Q: The target is the bacterial ribosomal silencing factor RsfS.

Target sequence: MNQAQTQPASSGAAAPPIADDPDSLHALVLKSLDDDQAQDVVSIPLEGKTAIADHMVIASGRSSRQVAAIAQKLGERIKQGGFGSVRIEGLPAADWVLVDAGDVIVHVFRPEVRGFYNLERMWGFGDGASAGAA

Starting minibinder sequence: SREELAEALRRFIREEGITALELGSQIIEAWREVRDALDRDPDASEALRRRVDALFAEAFPVAIYLSLEERARQ

Structure prediction before any mutation:
């Protein structure tokens, strides 16, 4: 029994982020994005950066239609999960949609818009974050 | 400068009565319209295309930052 327990057989693509608490809003958000096949999902803990939320989650959809569907289904699932009201902005254009669930803020972008997104540049307005990426 | 741009866009948001996210959507639409026009112009230079993308790349992250700023005031 002391072999084959560290087998990353499905490590072909970047692993989606994992929430610490499986019953949390954060866990629900990550699962909803995964279920709807959102791409390039990144979860950023906001502890030490800003107090507006606990996490910022960023994802991409392949089209405006998918971006809108991801955002609307996420909002529905958050409400059904008992986590309260959700504010969704950016419809119907759906190039950039904000899903504000209070403790978790979610941004969903089209791929061509996502390519201009840069986490280090965004946080550079209020903080000198050390970023190695170019 | 980026801070001058942020102040100008913040003022525009307030004067127009829109959100930062609505501004971001308008920036994306304007970028697409310009890019589509350049794609139709056989004389459009690659340098001009890059300048248009650079302007979008400067403005769009500011709209994202302003959306977080608006949330913090709520």
């Amino acid at each position: 029994m002391n072999q084959a327990q560290t087998q990353p057989a499905s490590s072909g693509a970047a692993a989606p982020p994992i929430a610490d608490d499986p019953d949390s809003l954060h866990a629900l958000v990550l699962k909803s994005l995964d279920d709807d096949q959102a791409q390039d999902v990144v979860s950023i803990p906001l502890e030490g950066k800003t107090a507006i939320a606990d996490h910022m989650v960023i994802a991409s959809g392949r089209s405006s239609r998918q971006v809108a569907a991801i955002a609307q289904k996420l909002g529905e699932r958050i409400k059904q999960g008992g986590f309260g009201s959700v504010r969704i902005e950016g419809l119907p254009a759906a190039d950039w949609v904000l899903v504000d669930a209070g403790d978790v803020i979610v941004h969903v972008f089209r791929p061509e818009v996502r390519g201009f997104y840069n986490l280090e540049r965004m946080w550079g307005f209020g903080d000198g974050a050390s970023a190695g990426a170019a | 400068s980026r801070e001058e741009l942020a102040e100008a866009l913040r003022r525009f948001i307030r004067e127009e009565g829109i959100t930062a996210l609505e501004l971001g959507s308008q920036i994306i639409e304007a970028w697409r319209e310009v890019r589509d026009a350049l794609d139709r112009d056989p004389d459009a230079s690659e340098a001009l295309r890059r300048r248009v993308d650079a302007l979008f790349a400067e403005a769009f992250p500011v709209a994202i930052y302003l959306s977080l700023e608006e949330r913090a005031r709520q």

A: All structures and binding outcomes here are computed predictions, not laboratory measurements.

Q: How do the binder substitutions Ile28Leu, Glu29Thr and Arg71Lys affect the bound state?

A: It is predicted to be destabilised, so the starting design remains the current lead. In that design, Ile28 in helix 2 rests against target Asp95 and Val113, while Glu29 only grazes the target. Arg71 in helix 3 forms a salt bridge with target Asp100 and a hydrogen bond to the backbone of target Gly102. Lysine keeps the charge but may not reproduce that geometry. The candidate has no reliable pose, so the cause is uncertain.

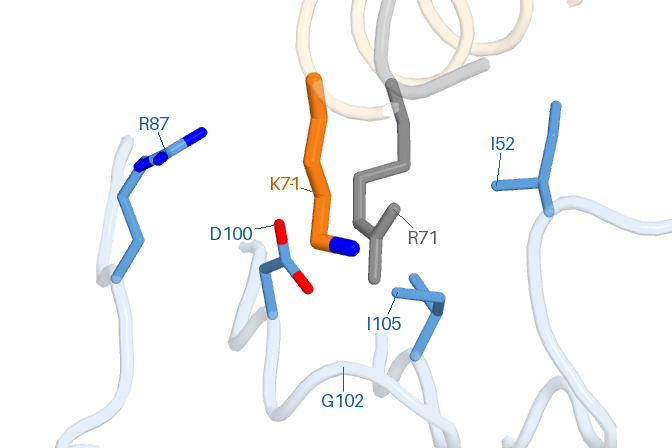
Arg71Lys near target Asp100 and Gly102, with the old side chain gray, the new one orange and target residues blue. The close-ups each come from a single predicted structure, whose polar contacts are dashed; a bond that most other predictions lack is treated as absent in the text.

Q: Is Tyr65Phe likely to reinforce the interaction?

A: No, it is predicted to stay about the same, and Tyr65 is retained. Without its hydroxyl, the ring packs more fully against target Met122, to no evident benefit.

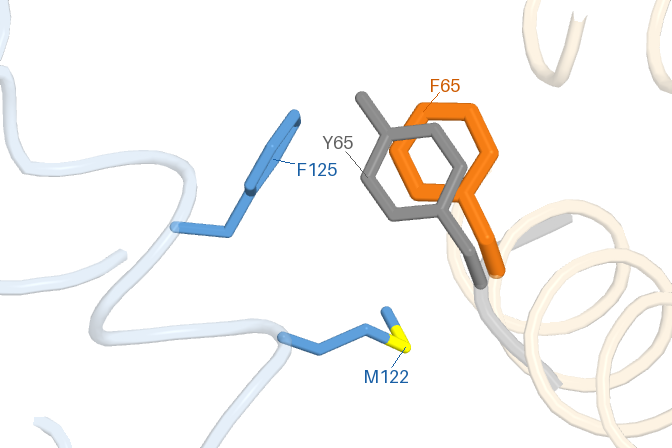
Tyr65Phe beside target Met122 and Phe125.

Q: Is binding gained or reduced with Leu21Val and Ser25Asn?

A: A large gain is predicted, and this becomes the current lead. Val21 keeps leucine's contacts with target Glu89, Trp96 and Leu98. Ser25 has no steady partner, whereas Asn25 lies against target Ala93 and Trp96 and hydrogen bonds to the backbone of target Asp95 and Trp96. Binder Thr19 also gains contact with target Glu89. Asparagine plausibly reaches backbone groups that serine cannot, though neither substitution is tested alone.

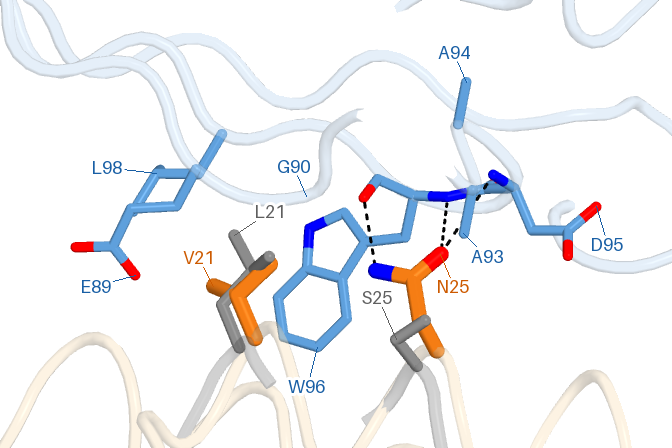
Leu21Val and Ser25Asn with target Glu89, Ala93, Asp95, Trp96 and Leu98.

Q: Is the candidate with Asn25Thr, Ile28Met and Glu58Leu worse at binding than the current lead?

A: Yes, it is predicted to be far worse and is dropped. It gives up the amide that bonds to the target backbone, alters the packing against target Asp95 and Val113, and removes Glu58's salt bridge with target Arg121. Any of these could matter, and no dependable pose emerges to separate them.

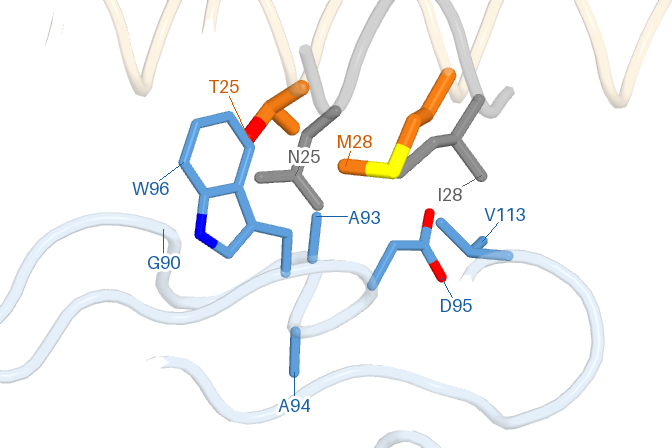
Asn25Thr and Ile28Met near target Asp95, Trp96 and Val113.

Q: What does Phe56Ala do to the bound state?

A: It stabilises the modelled complex and is carried forward. Alanine still touches target Phe116, which gains contact with binder Ile28 and loses it with binder Asp53. Removing a bulky ring may let the target's own ring settle better between helices 2 and 3.

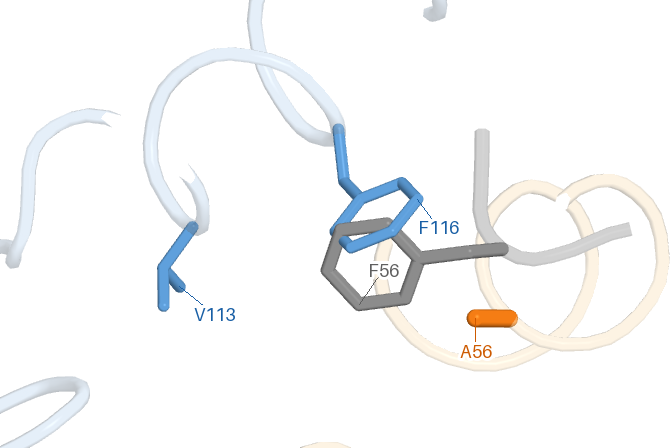
Phe56Ala beside target Val113 and Phe116.

Q: Are Leu68Asp, Arg71Gln and Gln74Arg likely to strengthen the interaction?

A: No, they are expected to undermine it severely, so the current lead stands. Leu68 lies at the edge of target Ile52 and Met56, and Gln74 brushes target Arg87. The candidate cannot be placed with confidence, but a charge in those nonpolar surroundings, a new arginine near the target's, and loss of the salt bridge to target Asp100 are all plausible costs.

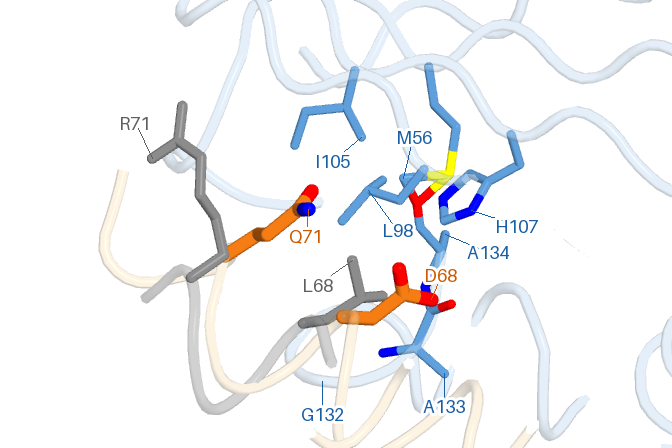
Arg71Gln and Leu68Asp laid onto the earlier design's pose, near target Met56, Leu98, Ile105 and His107.

Q: Does Ile64Val increase or reduce binding?

A: Neither; predicted binding is about unchanged, and Ile64 stays. The shorter valine keeps target Trp96 and Tyr117 but loses target Phe109. Binder Phe60 picks up target Tyr117, which may compensate.

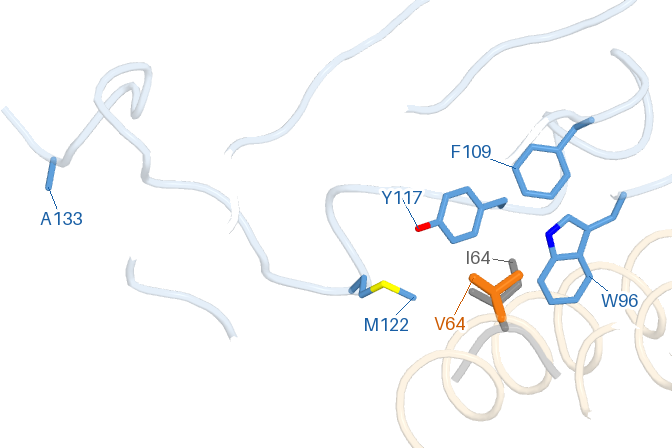
Ile64Val among target Trp96, Phe109, Tyr117 and Met122.

Q: Does the Ala57Gly candidate bind less well than the current lead?

A: No, it is computed to be roughly equivalent and is not adopted. Removing the methyl group leaves only a faint contact with target Phe116, suggesting that this packing contributes little.

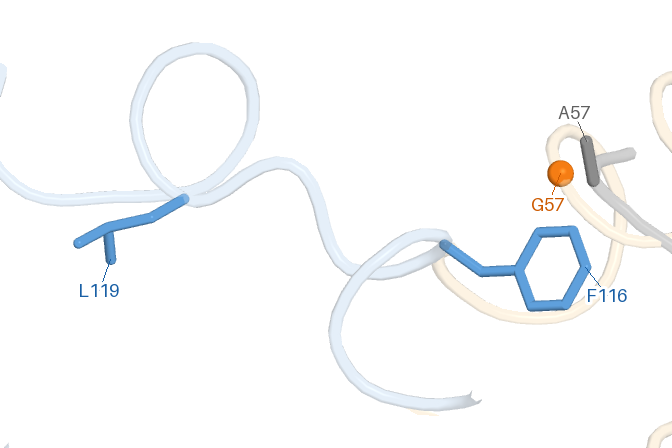
Ala57Gly beside target Phe116 and Leu119.

Q: How does the bound state respond to Thr19Lys, Ala57Ile and Leu68Val?

A: It is predicted to be greatly destabilised, and none is kept. Thr19, in a binder loop, hydrogen bonds to target Glu89, and a long, flexible lysine may not replace it. Isoleucine might crowd target Phe116 where Ala57 fits, while valine shortens a side chain that scarcely reaches target Ile52 and Met56. Without a trustworthy pose, these remain guesses.

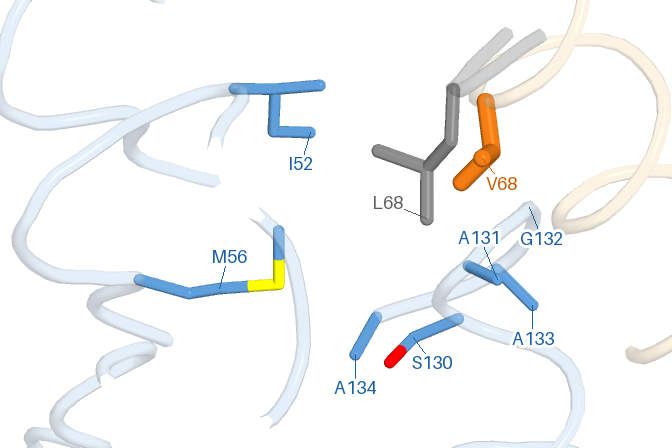
Leu68Val laid onto the earlier design's pose, near target Ile52 and Met56.

Q: Should Ile28Val, Ser67Trp and Leu68Tyr reinforce the interaction?

A: Yes, it is predicted to be reinforced, and all three enter the current lead. Ser67 touches target Trp96, whereas Trp67 spreads over target Leu98, Asp100 and Ile105 and hydrogen bonds to target Glu89. Tyr68 replaces leucine's marginal contacts with packing against target Ile105, His107, Met122 and Trp123, plus a hydrogen bond to that histidine.

Val28 keeps target Asp95 and Val113 but loses target Phe116, and binder Arg71 gives up some packing. Large rings bearing polar groups seem to suit this mixed surface, although the gain belongs to the set.

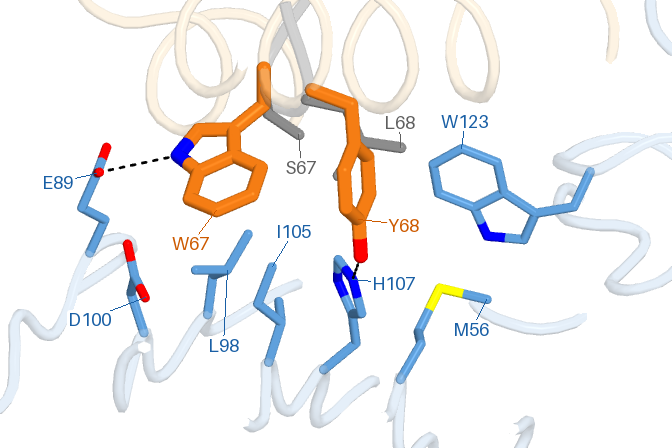
Leu68Tyr and Ser67Trp with target Glu89, Leu98, Ile105, His107 and Trp123.

Q: Is binding gained or reduced with Gly24Lys, Asn25Gln and Val28Leu?

A: Predicted binding is sharply reduced, so the candidate is set aside. Lys24 makes a new salt bridge with target Glu89, but the binder shifts. Gln25 lacks asparagine's backbone hydrogen bonds, Leu28 has no steady contact, and Val21 leaves target Trp96 and Leu98. Longer side chains along this face of helix 2 may disturb a close fit.

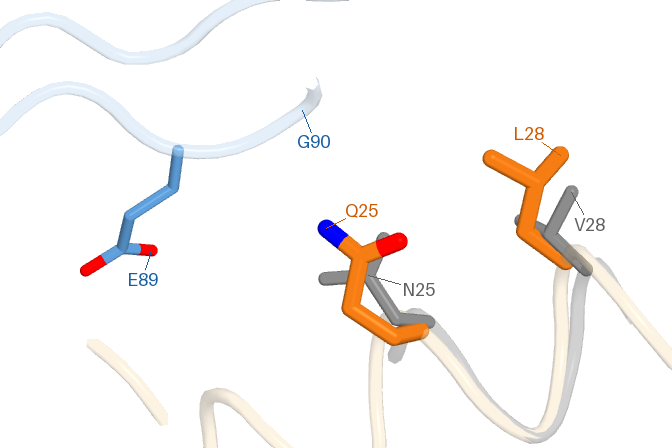
Asn25Gln and Val28Leu near target Glu89 and Gly90, with the old binder laid onto the new pose.

Q: Do Val21Ile, Trp31Tyr and Trp67Ile make a weaker binder than the current lead?

A: Yes, much weaker in the prediction, and they are discarded. Val21 sits against target Glu89, Trp96 and Leu98, Trp31 covers target Glu112 and Phe116, and Trp67 bonds to target Glu89. Both tryptophans give way to smaller side chains, and isoleucine cannot supply that hydrogen bond. Lost coverage is a possible cause, but no reliable pose supports it.

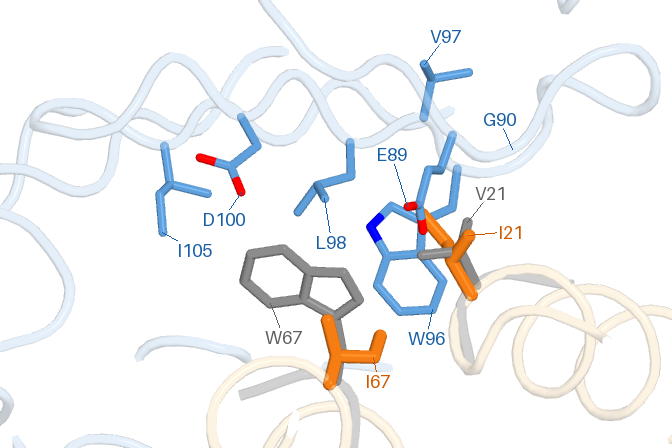
Val21Ile and Trp67Ile near target Glu89, Trp96, Leu98 and Ile105.

Q: What is the impact of Phe60Gly with Ile64Val on the bound state?

A: The modelled complex is destabilised, and the current lead holds. Phe60 nestles among target Trp96, Phe109, Val113 and Phe116, whereas glycine merely skims target Tyr117. Val64 adds contacts with target Tyr117, Leu119 and Met122. Since Ile64Val alone is neutral in an earlier lead, suspicion falls on glycine, which vacates a hydrophobic patch and favors helices poorly.

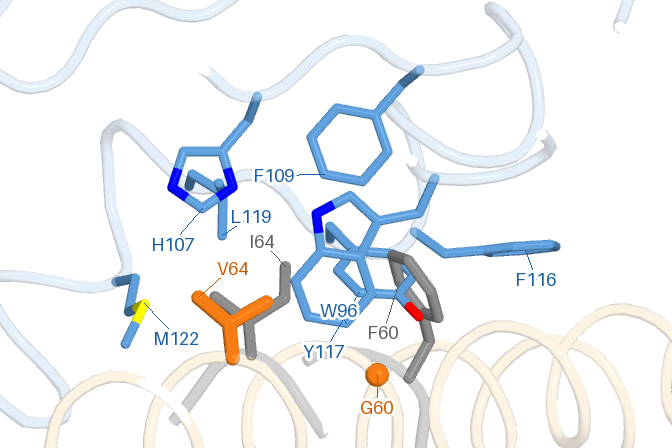
Ile64Val and Phe60Gly among target Trp96, Phe109, Phe116 and Tyr117.

Q: Is the interaction likely to be reinforced by Ala63Lys?

A: No, it is predicted to be badly undermined, and Ala63 stays. Alanine only just reaches target Trp96, and with lysine no convincing pose is found. There may be too little room or water there for a long, charged side chain. A faint contact need not mean that a position is free to vary.

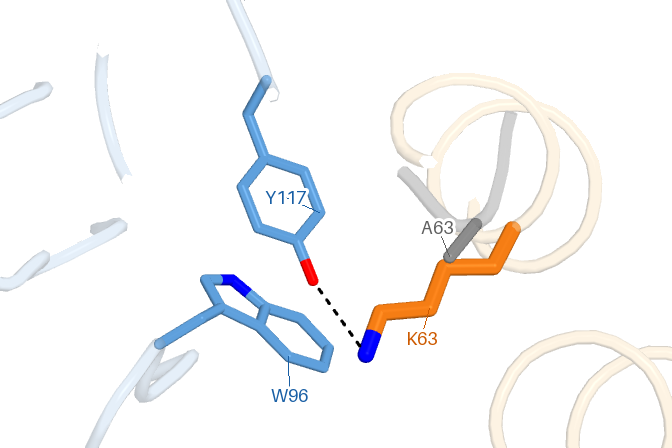
Ala63Lys beside target Trp96 and Tyr117.

Q: Does binding rise or fall with Phe60Leu?

A: Neither; computed binding is about level, and Phe60 is kept. Leucine loses target Trp96, Phe109 and Val113, keeps target Phe116 and adds target Tyr117. The backbone of binder Gly24 also bonds to that tyrosine, and Asn25 trades its backbone partner at target Asp95 for target Gly90. A smaller hydrophobic group apparently suffices when its neighbours adjust.

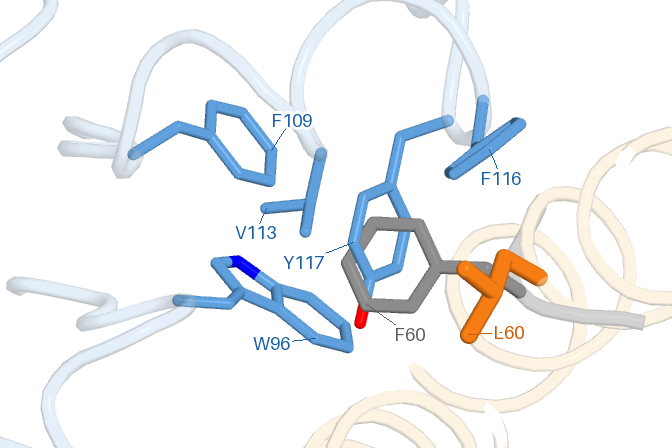
Phe60Leu among target Trp96, Phe109, Val113, Phe116 and Tyr117.

Q: Is the candidate with Ala63Arg and Arg71Tyr worse than the current lead?

A: Yes, its predicted binding is far worse, and it is dropped. Tyrosine cannot keep Arg71's salt bridge to target Asp100, and arginine puts a long, charged group where alanine borders target Trp96. That echoes Ala63Lys, though the pose is uncertain and either substitution could contribute.

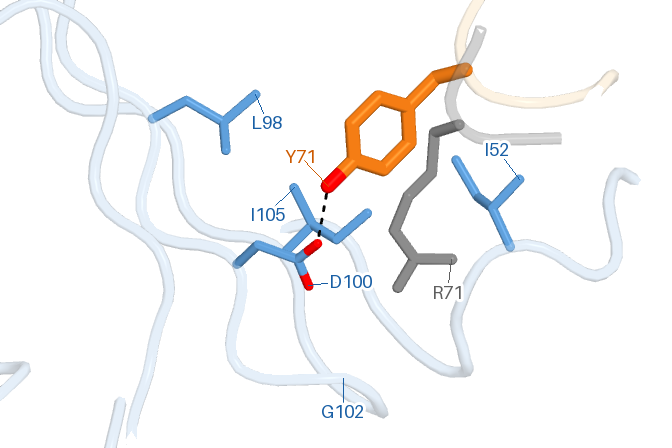
Arg71Tyr near target Ile52, Asp100 and Gly102.

Q: How would you characterise the effect of Arg10Ile and Ala72Leu on the bound state?

A: It is computed to be destabilised, so neither is retained. Position 10 in helix 1 has no steady target contact either way, and Leu72 meets target Ile52 as alanine does. Binder Tyr65 even gains a hydrogen bond to target Tyr117. The contacts do not explain this result.

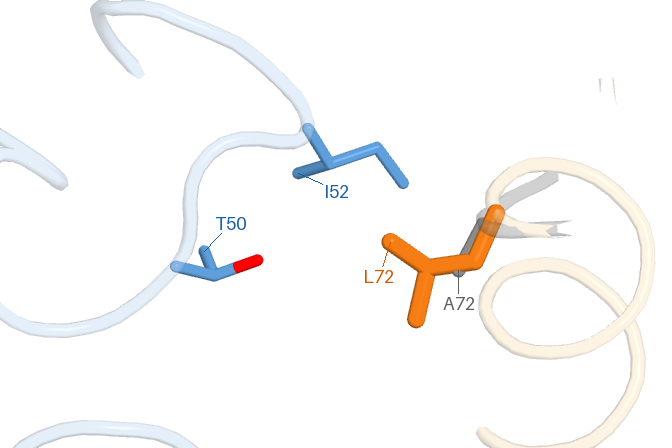
Ala72Leu beside target Thr50 and Ile52.

Q: Are Arg32Ala and Ala57Ser likely to strengthen the interaction?

A: No, they are expected to weaken it and are left out. Arg32 forms salt bridges with target Asp95 and Glu112, despite the like charge of nearby target Arg110, while Ala32 has no lasting contact. Position 57 stays at the fringe of target Phe116. The lost bridges are the likelier cause, though they are not isolated.

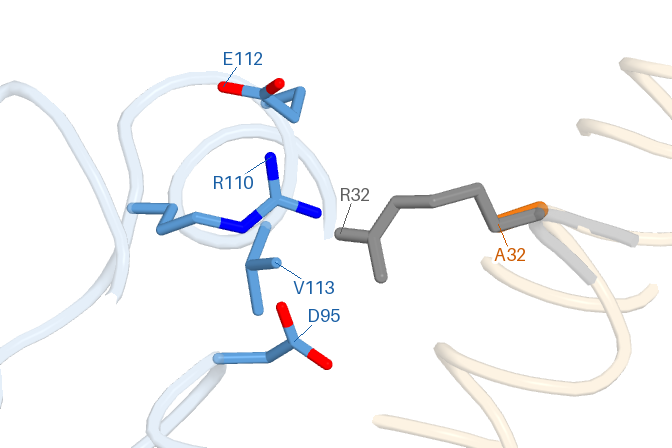
Arg32Ala near target Asp95, Arg110 and Glu112.

Q: Is binding gained or reduced with Pro61Val and Ala72Val?

A: Neither; it is predicted to be much the same, and the current lead stays. Val61, like proline, only grazes target Phe116, and it also brushes target Tyr117. Val72 touches target Ile52 more lightly than alanine does. Both positions appear peripheral.

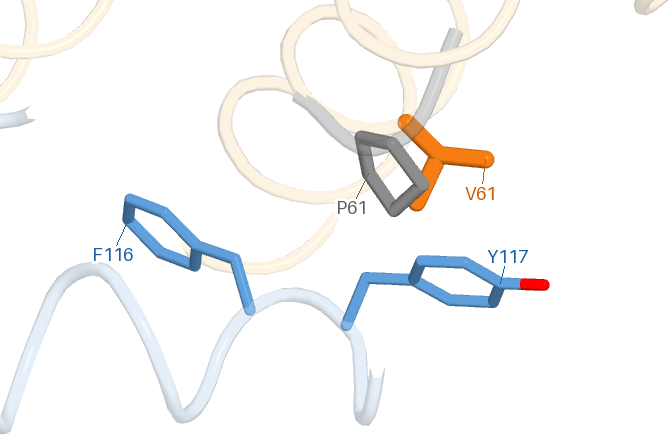
Pro61Val beside target Phe116 and Tyr117.

Q: Which design is best overall?

A: The one carrying Leu21Val, Ser25Asn, Ile28Val, Phe56Ala, Ser67Trp and Leu68Tyr. It is predicted to bind far better than the start, with a confidently modelled interface.

Final sequence: SREELAEALRRFIREEGITAVELGNQIVEAWREVRDALDRDPDASEALRRRVDALAAEAFPVAIYLWYEERARQ

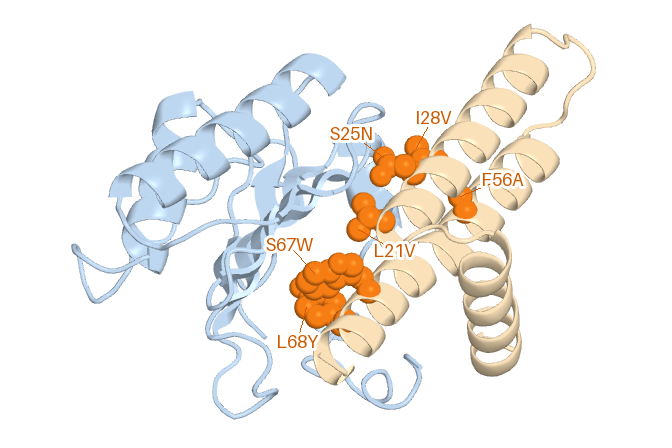
The whole final complex, with the target pale blue, the binder pale orange and side chains that differ from the start as orange spheres.

Q: What does this target want from a binder?

A: The predictions favor two helices covering the hydrophobic surface around target Trp96 and Phe116, with polar anchors alongside. On helix 2, that means compact valines at 21 and 28, Asn25 reaching the target backbone, Trp31 against target Phe116, and Arg32 pairing with target Asp95 and Glu112. Just before that helix, Thr19 bonds to target Glu89.

On helix 3, they favor small residues at 56 and 63, hydrophobic ones at 60 and 64, hydrogen-bonding aromatics at 67 and 68, and Arg71 facing target Asp100. Several of these preferences rest on grouped substitutions and are therefore less certain.

They disfavor a long, charged side chain at 63, and combinations that lengthen 24, 25 and 28, strip 60 to glycine or remove the arginine salt bridges.